# An antibody against a Butyrivibrio HxsD-like protein

Our target was an HxsD-like protein from an unclassified Butyrivibrio, possibly just one domain of it: MNNSVALTKKFYDKSSILAAIAAYKGFANIKMDENHEYYICTVVSSKPDPQLVLKEFSNYVLGLMNL

Our starting binder was this antibody Fv: VH: QVQLVQSGAEVKKPGASVKVSCKASGYNVNYGYMHWVRQAPGQRLEWMGDIFFRFNYAGYNQKFKGRVTITRDTSASTAYMELSSLRSEDTAVYYCAREFKFKVDSWGQGTLVTVSS VL: DIVMTQSPLSLPVTPGEPASISCRSRQSLDDELGLITFAWYLQKPGQSPQLLIYKVSDRASGVPDRFSGSGSGTDFTLKISRVEAEDVGVYYCFQLSDASSTFGGGTKLEIK

Here is the predicted structure of the unmutated complex.
Amino acid sequence: MNNSVALTKKFYDKSSILAAIAAYKGFANIKMDENHEYYICTVVSSKPDPQLVLKEFSNYVLGLMNL
Amino acid sequence: QVQLVQSGAEVKKPGASVKVSCKASGYNVNYGYMHWVRQAPGQRLEWMGDIFFRFNYAGYNQKFKGRVTITRDTSASTAYMELSSLRSEDTAVYYCAREFKFKVDSWGQGTLVTVSS
Amino acid sequence: DIVMTQSPLSLPVTPGEPASISCRSRQSLDDELGLITFAWYLQKPGQSPQLLIYKVSDRASGVPDRFSGSGSGTDFTLKISRVEAEDVGVYYCFQLSDASSTFGGGTKLEIK
Repeated sequence: MNNSVALTKKFYDKSSILAAIAAYKGFANIKMDENHEYYICTVVSSKPDPQLVLKEFSNYVLGLMNL
Repeated sequence: QVQLVQSGAEVKKPGASVKVSCKASGYNVNYGYMHWVRQAPGQRLEWMGDIFFRFNYAGYNQKFKGRVTITRDTSASTAYMELSSLRSEDTAVYYCAREFKFKVDSWGQGTLVTVSS
Repeated sequence: DIVMTQSPLSLPVTPGEPASISCRSRQSLDDELGLITFAWYLQKPGQSPQLLIYKVSDRASGVPDRFSGSGSGTDFTLKISRVEAEDVGVYYCFQLSDASSTFGGGTKLEIK
């Protein structure tokens, strides 16, 4: 689906993705699936534009990892 | 190191409002939540609400809906909790607490708000 | 709002003896992602609460290993293997599993 982003397991850790999903719960429902190379995060529903949420979410996850 | 410094004690009359500030330092306030918790004398801790600075998104305990407003000023790294229509039962110590990666580990020093006629 | 019920309300303990505090939630704290954001706090007299345990069983920095947490679903336990005088205070459970958070009613630990 076009409301998804693939986050490579080489750079992204699962705990930061889960923390970001929890932080976004108030305005976006984001599901995480995974395969052997990627975490696949899908905006199921959101108050803001789903594409904006995906971009902000990806940046938020990166920020968490650098903290 | 993470520090949360709250505004000073307040004495208010019933029907007034109070606004408590919580200034954060030692971390980036755009990550995680700031929580507000109060404790009346001799009573349990009571969660009031929180705010996600990055999206300015506040959530509230339903008990306080309509009376509590939680706001922030990101450039000042400061959160605010305003409680309106004060009653004597609102006499309490009010705390801010920082949440990051599923733990709420840093607390402000508390702000005593006394409501009396 | 997820009601959290602690027992006992008061816990007098002889120094060196173990202590156990229970917290029960009215509904399961498991979320659809398998996260349980459950914590234990100690509030010593005149102080802000201090985090002891987060994510059910992870000790916060500086917390002695005599403190341990366990549980899942609706039932959670804090254990102190050997109570010391410095452990006196009120213990609170706390959940952070959705848009709303709640504390338990507290357990006052006292030295006999």

The site was largely helical. Heavy-chain CDR-H1 and CDR-H2 met the target's helix residues A23, Y24, E56 and Y60 and its loop residues G26 and F27. CDR-H3 reached target L18, A19, A22, L64 and L67, while the light chain lay near target L18 and K25. I'll number residues sequentially along each chain, without an antibody numbering scheme.

Nothing was measured in a lab: structures and outcomes alike were computed. Each round was built on, and compared with, the best design so far, which I'll call the working design.

## The heavy-chain loops

In round 1, heavy-chain F55V and F100L together likely won on binding against the start. In CDR-H2, valine kept the phenylalanine's contact with target F27 but gave up Y24 and E56. In CDR-H3, leucine kept target L67 but released L64. Meanwhile, heavy-chain R54 and K101 gained hydrogen bonds to target Y24 and S16, respectively. Smaller hydrophobic side chains may have let their neighbours settle, though neither replacement was tested alone. Both were carried forward.

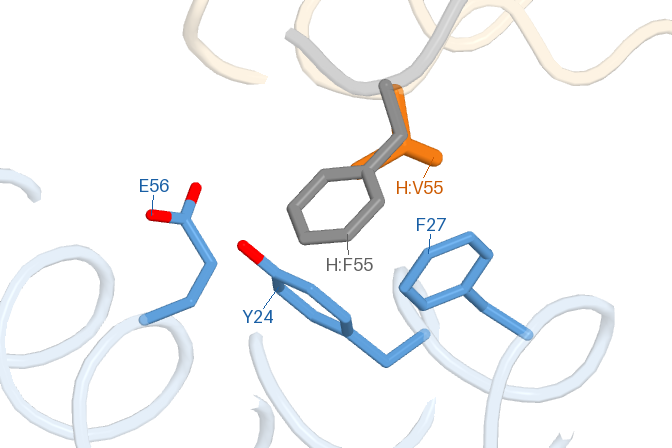
Heavy-chain F55V by target Y24, F27 and E56, with the old side chain gray, the new one orange and the target blue. Here and below, any dashes link polar atoms that lie close in one sampled model; a bond that most other predictions lack is treated as absent in the text.

If I had to sum up round 2's heavy-chain Y33T, I'd say far better for predicted binding. The CDR-H1 tyrosine had rested on target A23 and hydrogen-bonded to its backbone, whereas threonine only grazed it. Elsewhere, heavy-chain Y57 picked up target F27 and K47, and R54 lost its new hydrogen bond. Those contacts hardly explained so large a gain; perhaps the ring had crowded the interface. The threonine stayed.

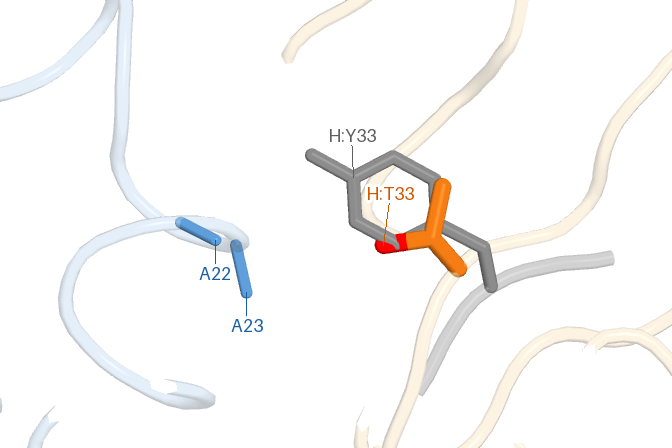
Heavy-chain Y33T beside target A22 and A23.

For round 3's heavy-chain G32S and R54Y with light-chain L33V, the call was improved predicted binding. Heavy-chain position 54 traded a salt bridge with target E56 for a ring lying against both E56 and Y60. The serine lost glycine's backbone hydrogen bond to target Y60, but heavy-chain Y31 gained one. The light-chain valine touched target L18 and M32, as leucine had. Credit could not be divided, and all three joined the working design.

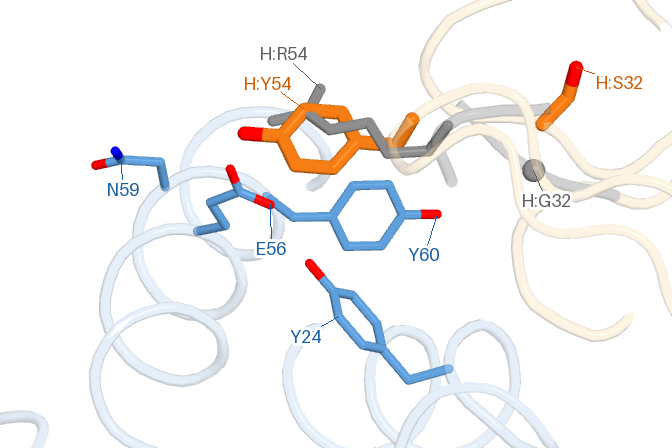
Heavy-chain R54Y and G32S with target Y24, E56, N59 and Y60.

## Around CDR-H2

In round 4, heavy-chain Y54A with L100K had a strongly negative predicted binding outlook. The pair removed the ring from target E56 and Y60 and put a charge where leucine had met the hydrophobic target L67. Either could have hurt, but the complex was modelled too uncertainly to read new contacts. Both were dropped.

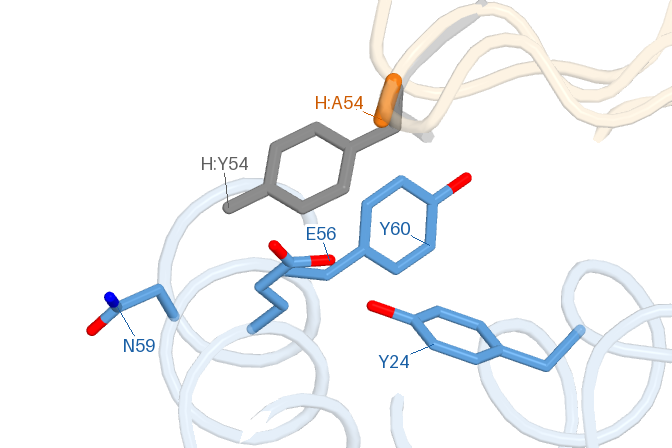
Heavy-chain Y54A with target Y24, E56, N59 and Y60.

Round 5's heavy-chain F52L and Y57H likely lost on binding against the working design. Leucine still reached target A23, Y24 and Y60. Histidine kept the hydrogen bond to target G26's backbone but no longer touched K47, and heavy-chain V55 slipped off target Y24. Smaller side chains may have filled this patch less well. Neither was kept.

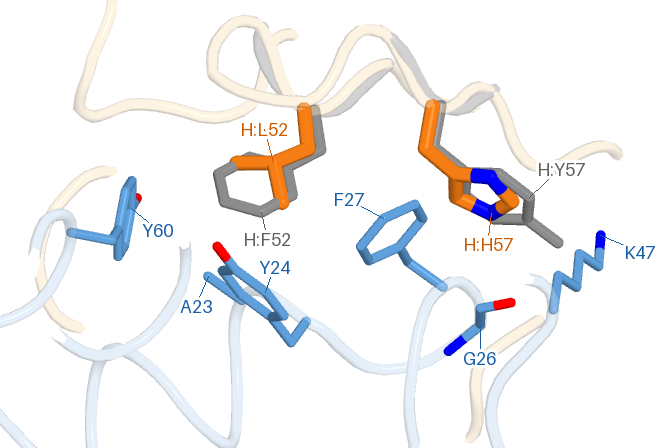
Heavy-chain Y57H and F52L among target A23, Y24, G26, F27, K47 and Y60.

Round 6 combined heavy-chain F52V with light-chain D98W and A99D, and I'd sum up the prediction as far worse. Valine kept target Y60 and gained F27, but let go of A23 and Y24. The CDR-L3 positions only skimmed the target's K25 loop, before and after. That made lost bulk at heavy-chain 52 my suspect, though it was not isolated. The set was discarded.

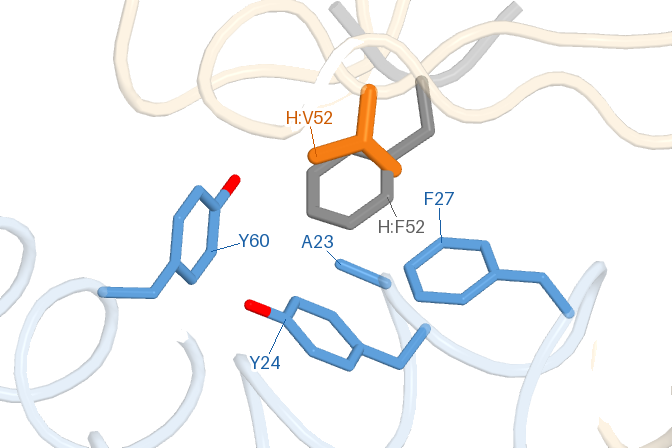
Heavy-chain F52V with target A23, Y24, F27 and Y60.

For heavy-chain Y54K, alone in round 7, the call was sharply weakened predicted binding. You might expect lysine to pair with target E56, as arginine once had, but it only brushed target Y24 and Y60. A thin, flexible side chain apparently could not supply the broad surface of a ring. Tyrosine stayed.

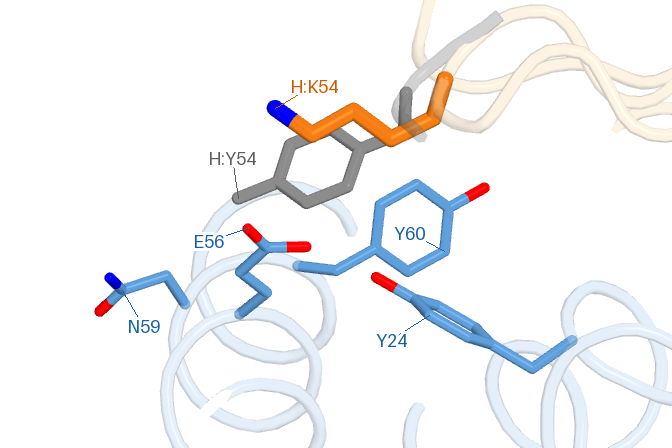
Heavy-chain Y54K near target Y24, E56, N59 and Y60.

## CDR-L3 and the heavy-chain loops

In round 8, light-chain L96P with S97A had a likely neutral binding outlook. Leucine's backbone hydrogen bond to target K25 disappeared, as did serine's glancing touch there. That suggested this edge contributed little. The working design stood.

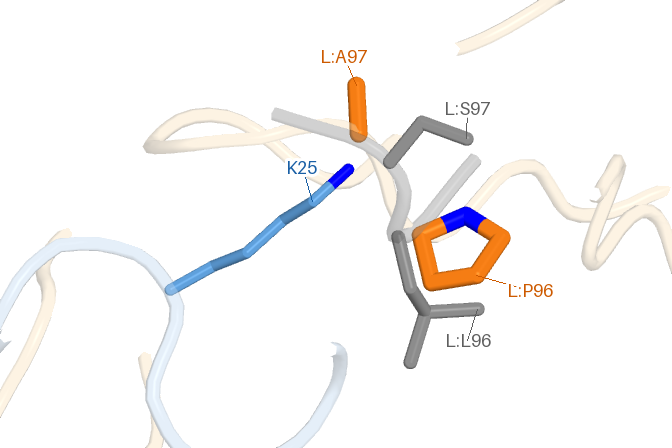
Light-chain L96P and S97A beside target K25.

Round 9's heavy-chain Y54P with light-chain T37N and A99T likely lost heavily on binding. Proline kept target Y60 but left E56, and may have strained its loop. On the light chain, asparagine came just within reach of target A22, and threonine settled against K25. Losing the tyrosine was a plausible cause, though not separable here. None was retained.

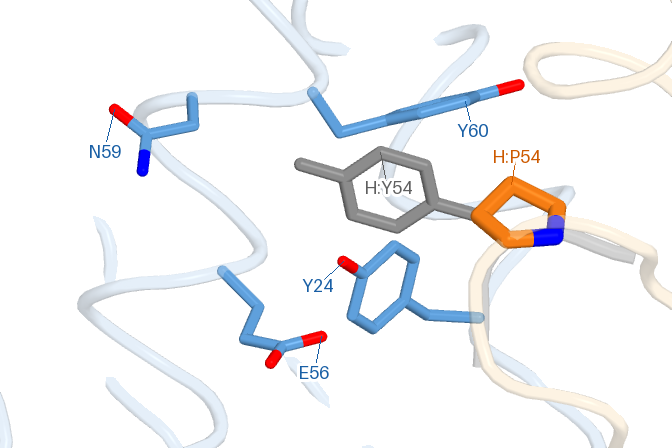
Heavy-chain Y54P with target Y24, E56, N59 and Y60.

Round 10 tried heavy-chain Y54A by itself, and my verdict on the prediction would be far worse. Alanine made no lasting contact where tyrosine had covered target E56 and Y60, and heavy-chain F102 lost target A22. Removing the ring was thus enough for a large predicted loss, which left the role of L100K in round 4 unresolved. We kept the tyrosine.

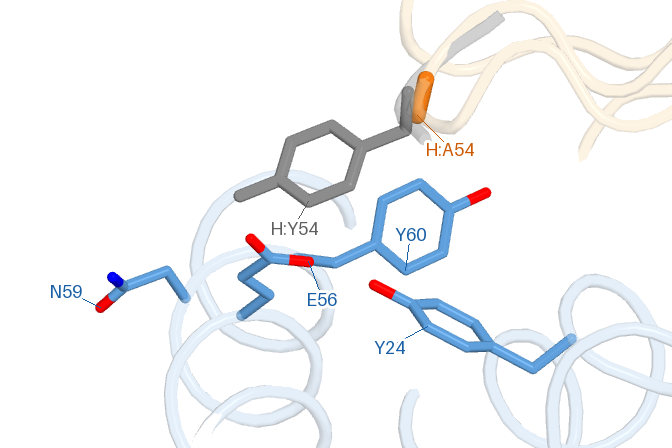
Heavy-chain Y54A opposite target Y24, E56, N59 and Y60.

For round 11's heavy-chain T33N with light-chain S97R, the call was weakened predicted binding. Asparagine restored a hydrogen bond to target A23's backbone, which threonine had lacked, and arginine made a backbone hydrogen bond to target K25. These gains did not explain the loss, although polar groups do pay a price for leaving water. Both were set aside.

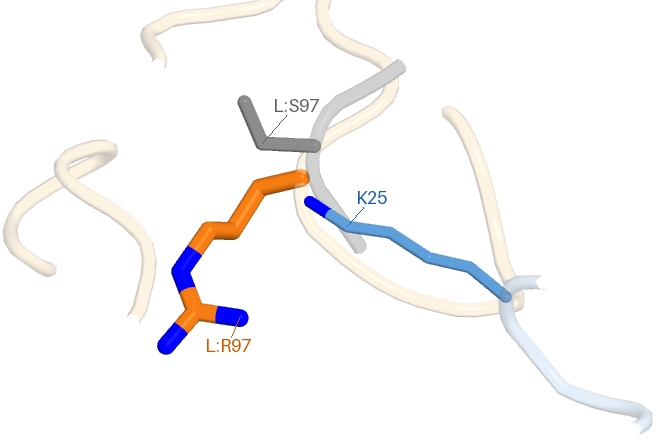
Light-chain S97R next to target K25.

In round 12, heavy-chain M34I with light-chain A99T had a neutral predicted binding outlook. Neither methionine nor isoleucine engaged the target. Threonine pressed on target K25 and G26, which alanine had only skimmed, to no evident benefit. This also made A99T a less likely culprit in round 9. Neither was adopted.

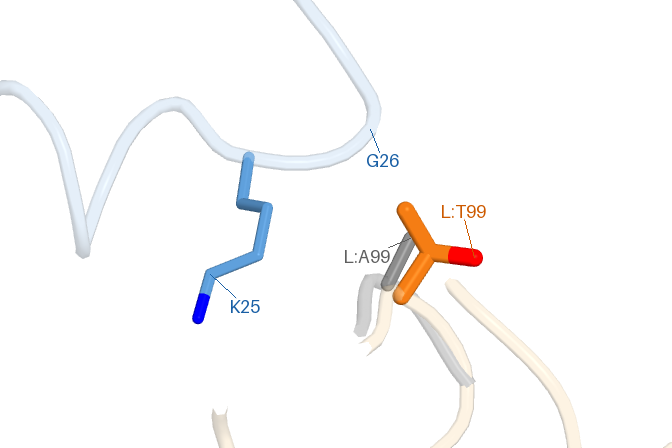
Light-chain A99T by target K25 and G26.

## Around target Y60 and K25

Round 13's heavy-chain Y31D and Y57F likely lost by a wide margin on binding. Aspartate put a charge where tyrosine had lain across target Y60, G63 and L67. Phenylalanine removed the hydroxyl from a residue that had hydrogen-bonded to target G26. No reliable arrangement of the complex emerged, so I could not assign blame. Both were dropped.

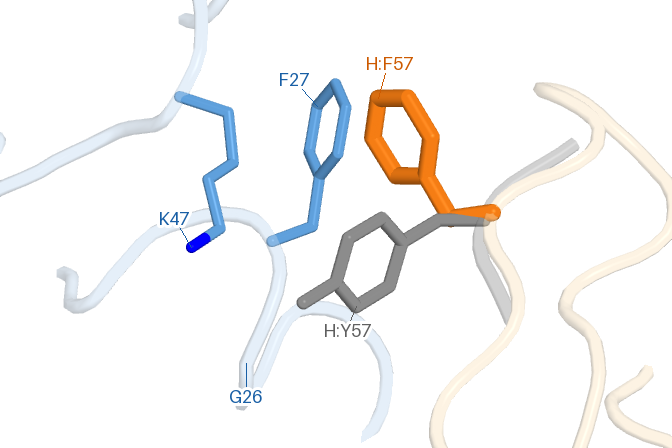
Heavy-chain Y57F, laid onto the earlier design's pose, with target G26, F27 and K47.

I'd sum up round 14's heavy-chain Y31L in a word as neutral for predicted binding. Leucine kept the backbone hydrogen bond to target Y60 and the packing on Y60, G63 and L67. Hydrophobic bulk seemed sufficient here, with or without a ring. The working design kept tyrosine.

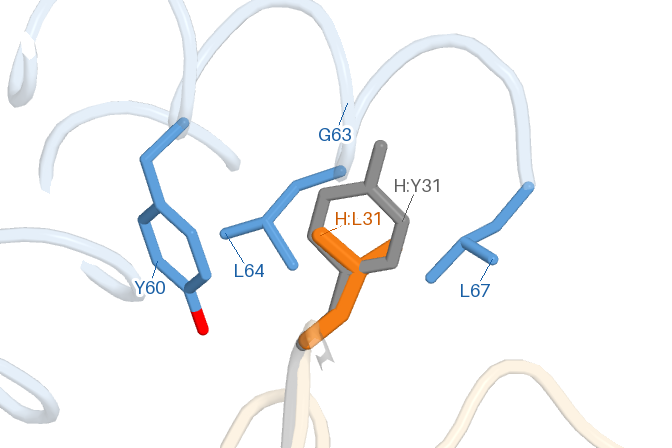
Heavy-chain Y31L with target Y60, G63, L64 and L67.

For light-chain L96D in round 15, the call was essentially unchanged predicted binding. The hydrogen bond to target K25 survived, as backbone bonds often do, but the new acid formed no salt bridge with that lysine. It was not carried forward.

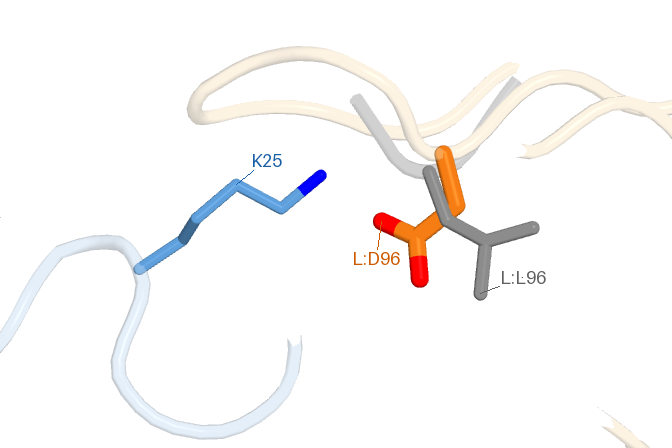
Light-chain L96D beside target K25.

In round 16, heavy-chain Y31R had a strongly negative predicted binding outlook. Arginine held the backbone hydrogen bond and still touched target Y60 and G63, but lost L67. Since leucine had been tolerated, I inferred that this nonpolar surface disfavored a charged partner. Arginine was discarded.

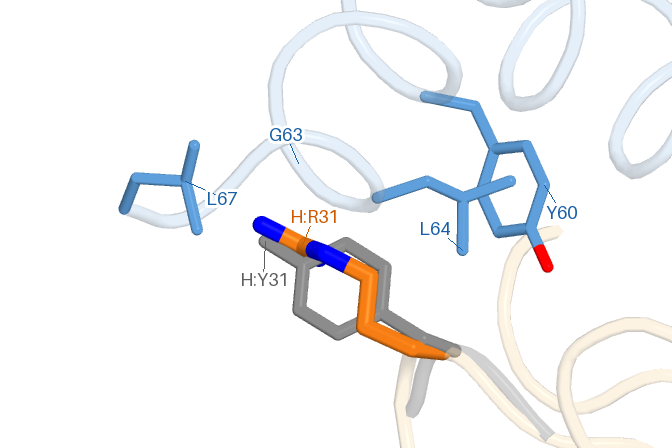
Heavy-chain Y31R with target Y60, G63, L64 and L67.

Round 17's heavy-chain M34I and K101L likely tied with the working design on binding. Position 34 again stayed clear of the target. In CDR-H3, leucine still rested on target L64 but lost lysine's hydrogen bond to its backbone, so that bond appeared dispensable. Neither was kept.

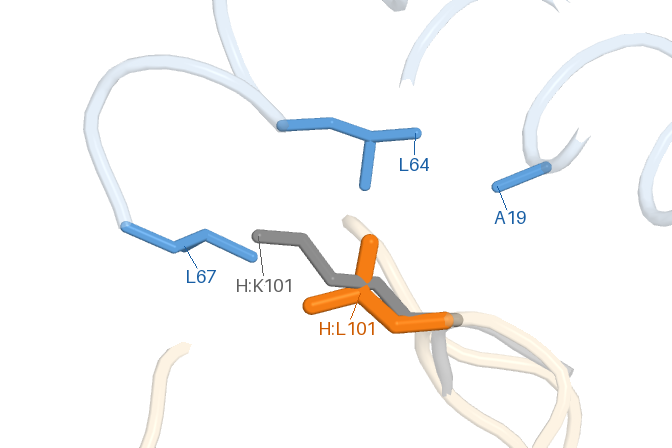
Heavy-chain K101L near target A19, L64 and L67.

## What this target wants

The best design overall came from round 3, carrying heavy-chain G32S, Y33T, R54Y, F55V and F100L with light-chain L33V. Its interface was confidently modelled, and it was predicted to bind far better than the start.

Here is its sequence: VH: QVQLVQSGAEVKKPGASVKVSCKASGYNVNYSTMHWVRQAPGQRLEWMGDIFFYVNYAGYNQKFKGRVTITRDTSASTAYMELSSLRSEDTAVYYCARELKFKVDSWGQGTLVTVSS VL: DIVMTQSPLSLPVTPGEPASISCRSRQSLDDEVGLITFAWYLQKPGQSPQLLIYKVSDRASGVPDRFSGSGSGTDFTLKISRVEAEDVGVYYCFQLSDASSTFGGGTKLEIK

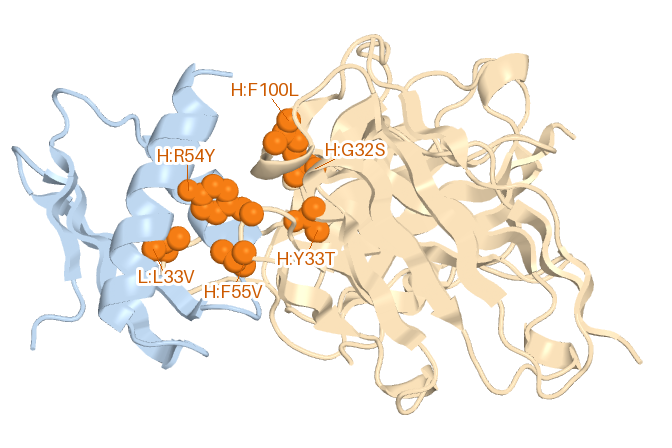
The whole final complex, with the target pale blue, the binder pale orange and side chains that differ from the start as orange spheres.

The predictions favored an interface carried mainly by the heavy chain. There, they favored tyrosine at 54 over target E56 and Y60, an uncharged hydrophobic residue such as tyrosine or leucine at 31 across target Y60, G63 and L67, and a compact threonine at 33. On evidence from combined replacements only, they also favored heavy-chain F52 and Y57 along target A23 to F27, with the smaller V55 and L100. Heavy-chain F102, against target L18, A19 and A22, was never varied.

The predictions argued against alanine or lysine at heavy-chain 54, arginine at 31 and tyrosine at 33. Less certainly, they disfavored proline at heavy-chain 54, aspartate at 31 and shrinking 52. Light-chain changes around target K25 showed no computed benefit. Overall, the predictions favored well-fitted packing around target Y60 over extra charges or hydrogen bonds.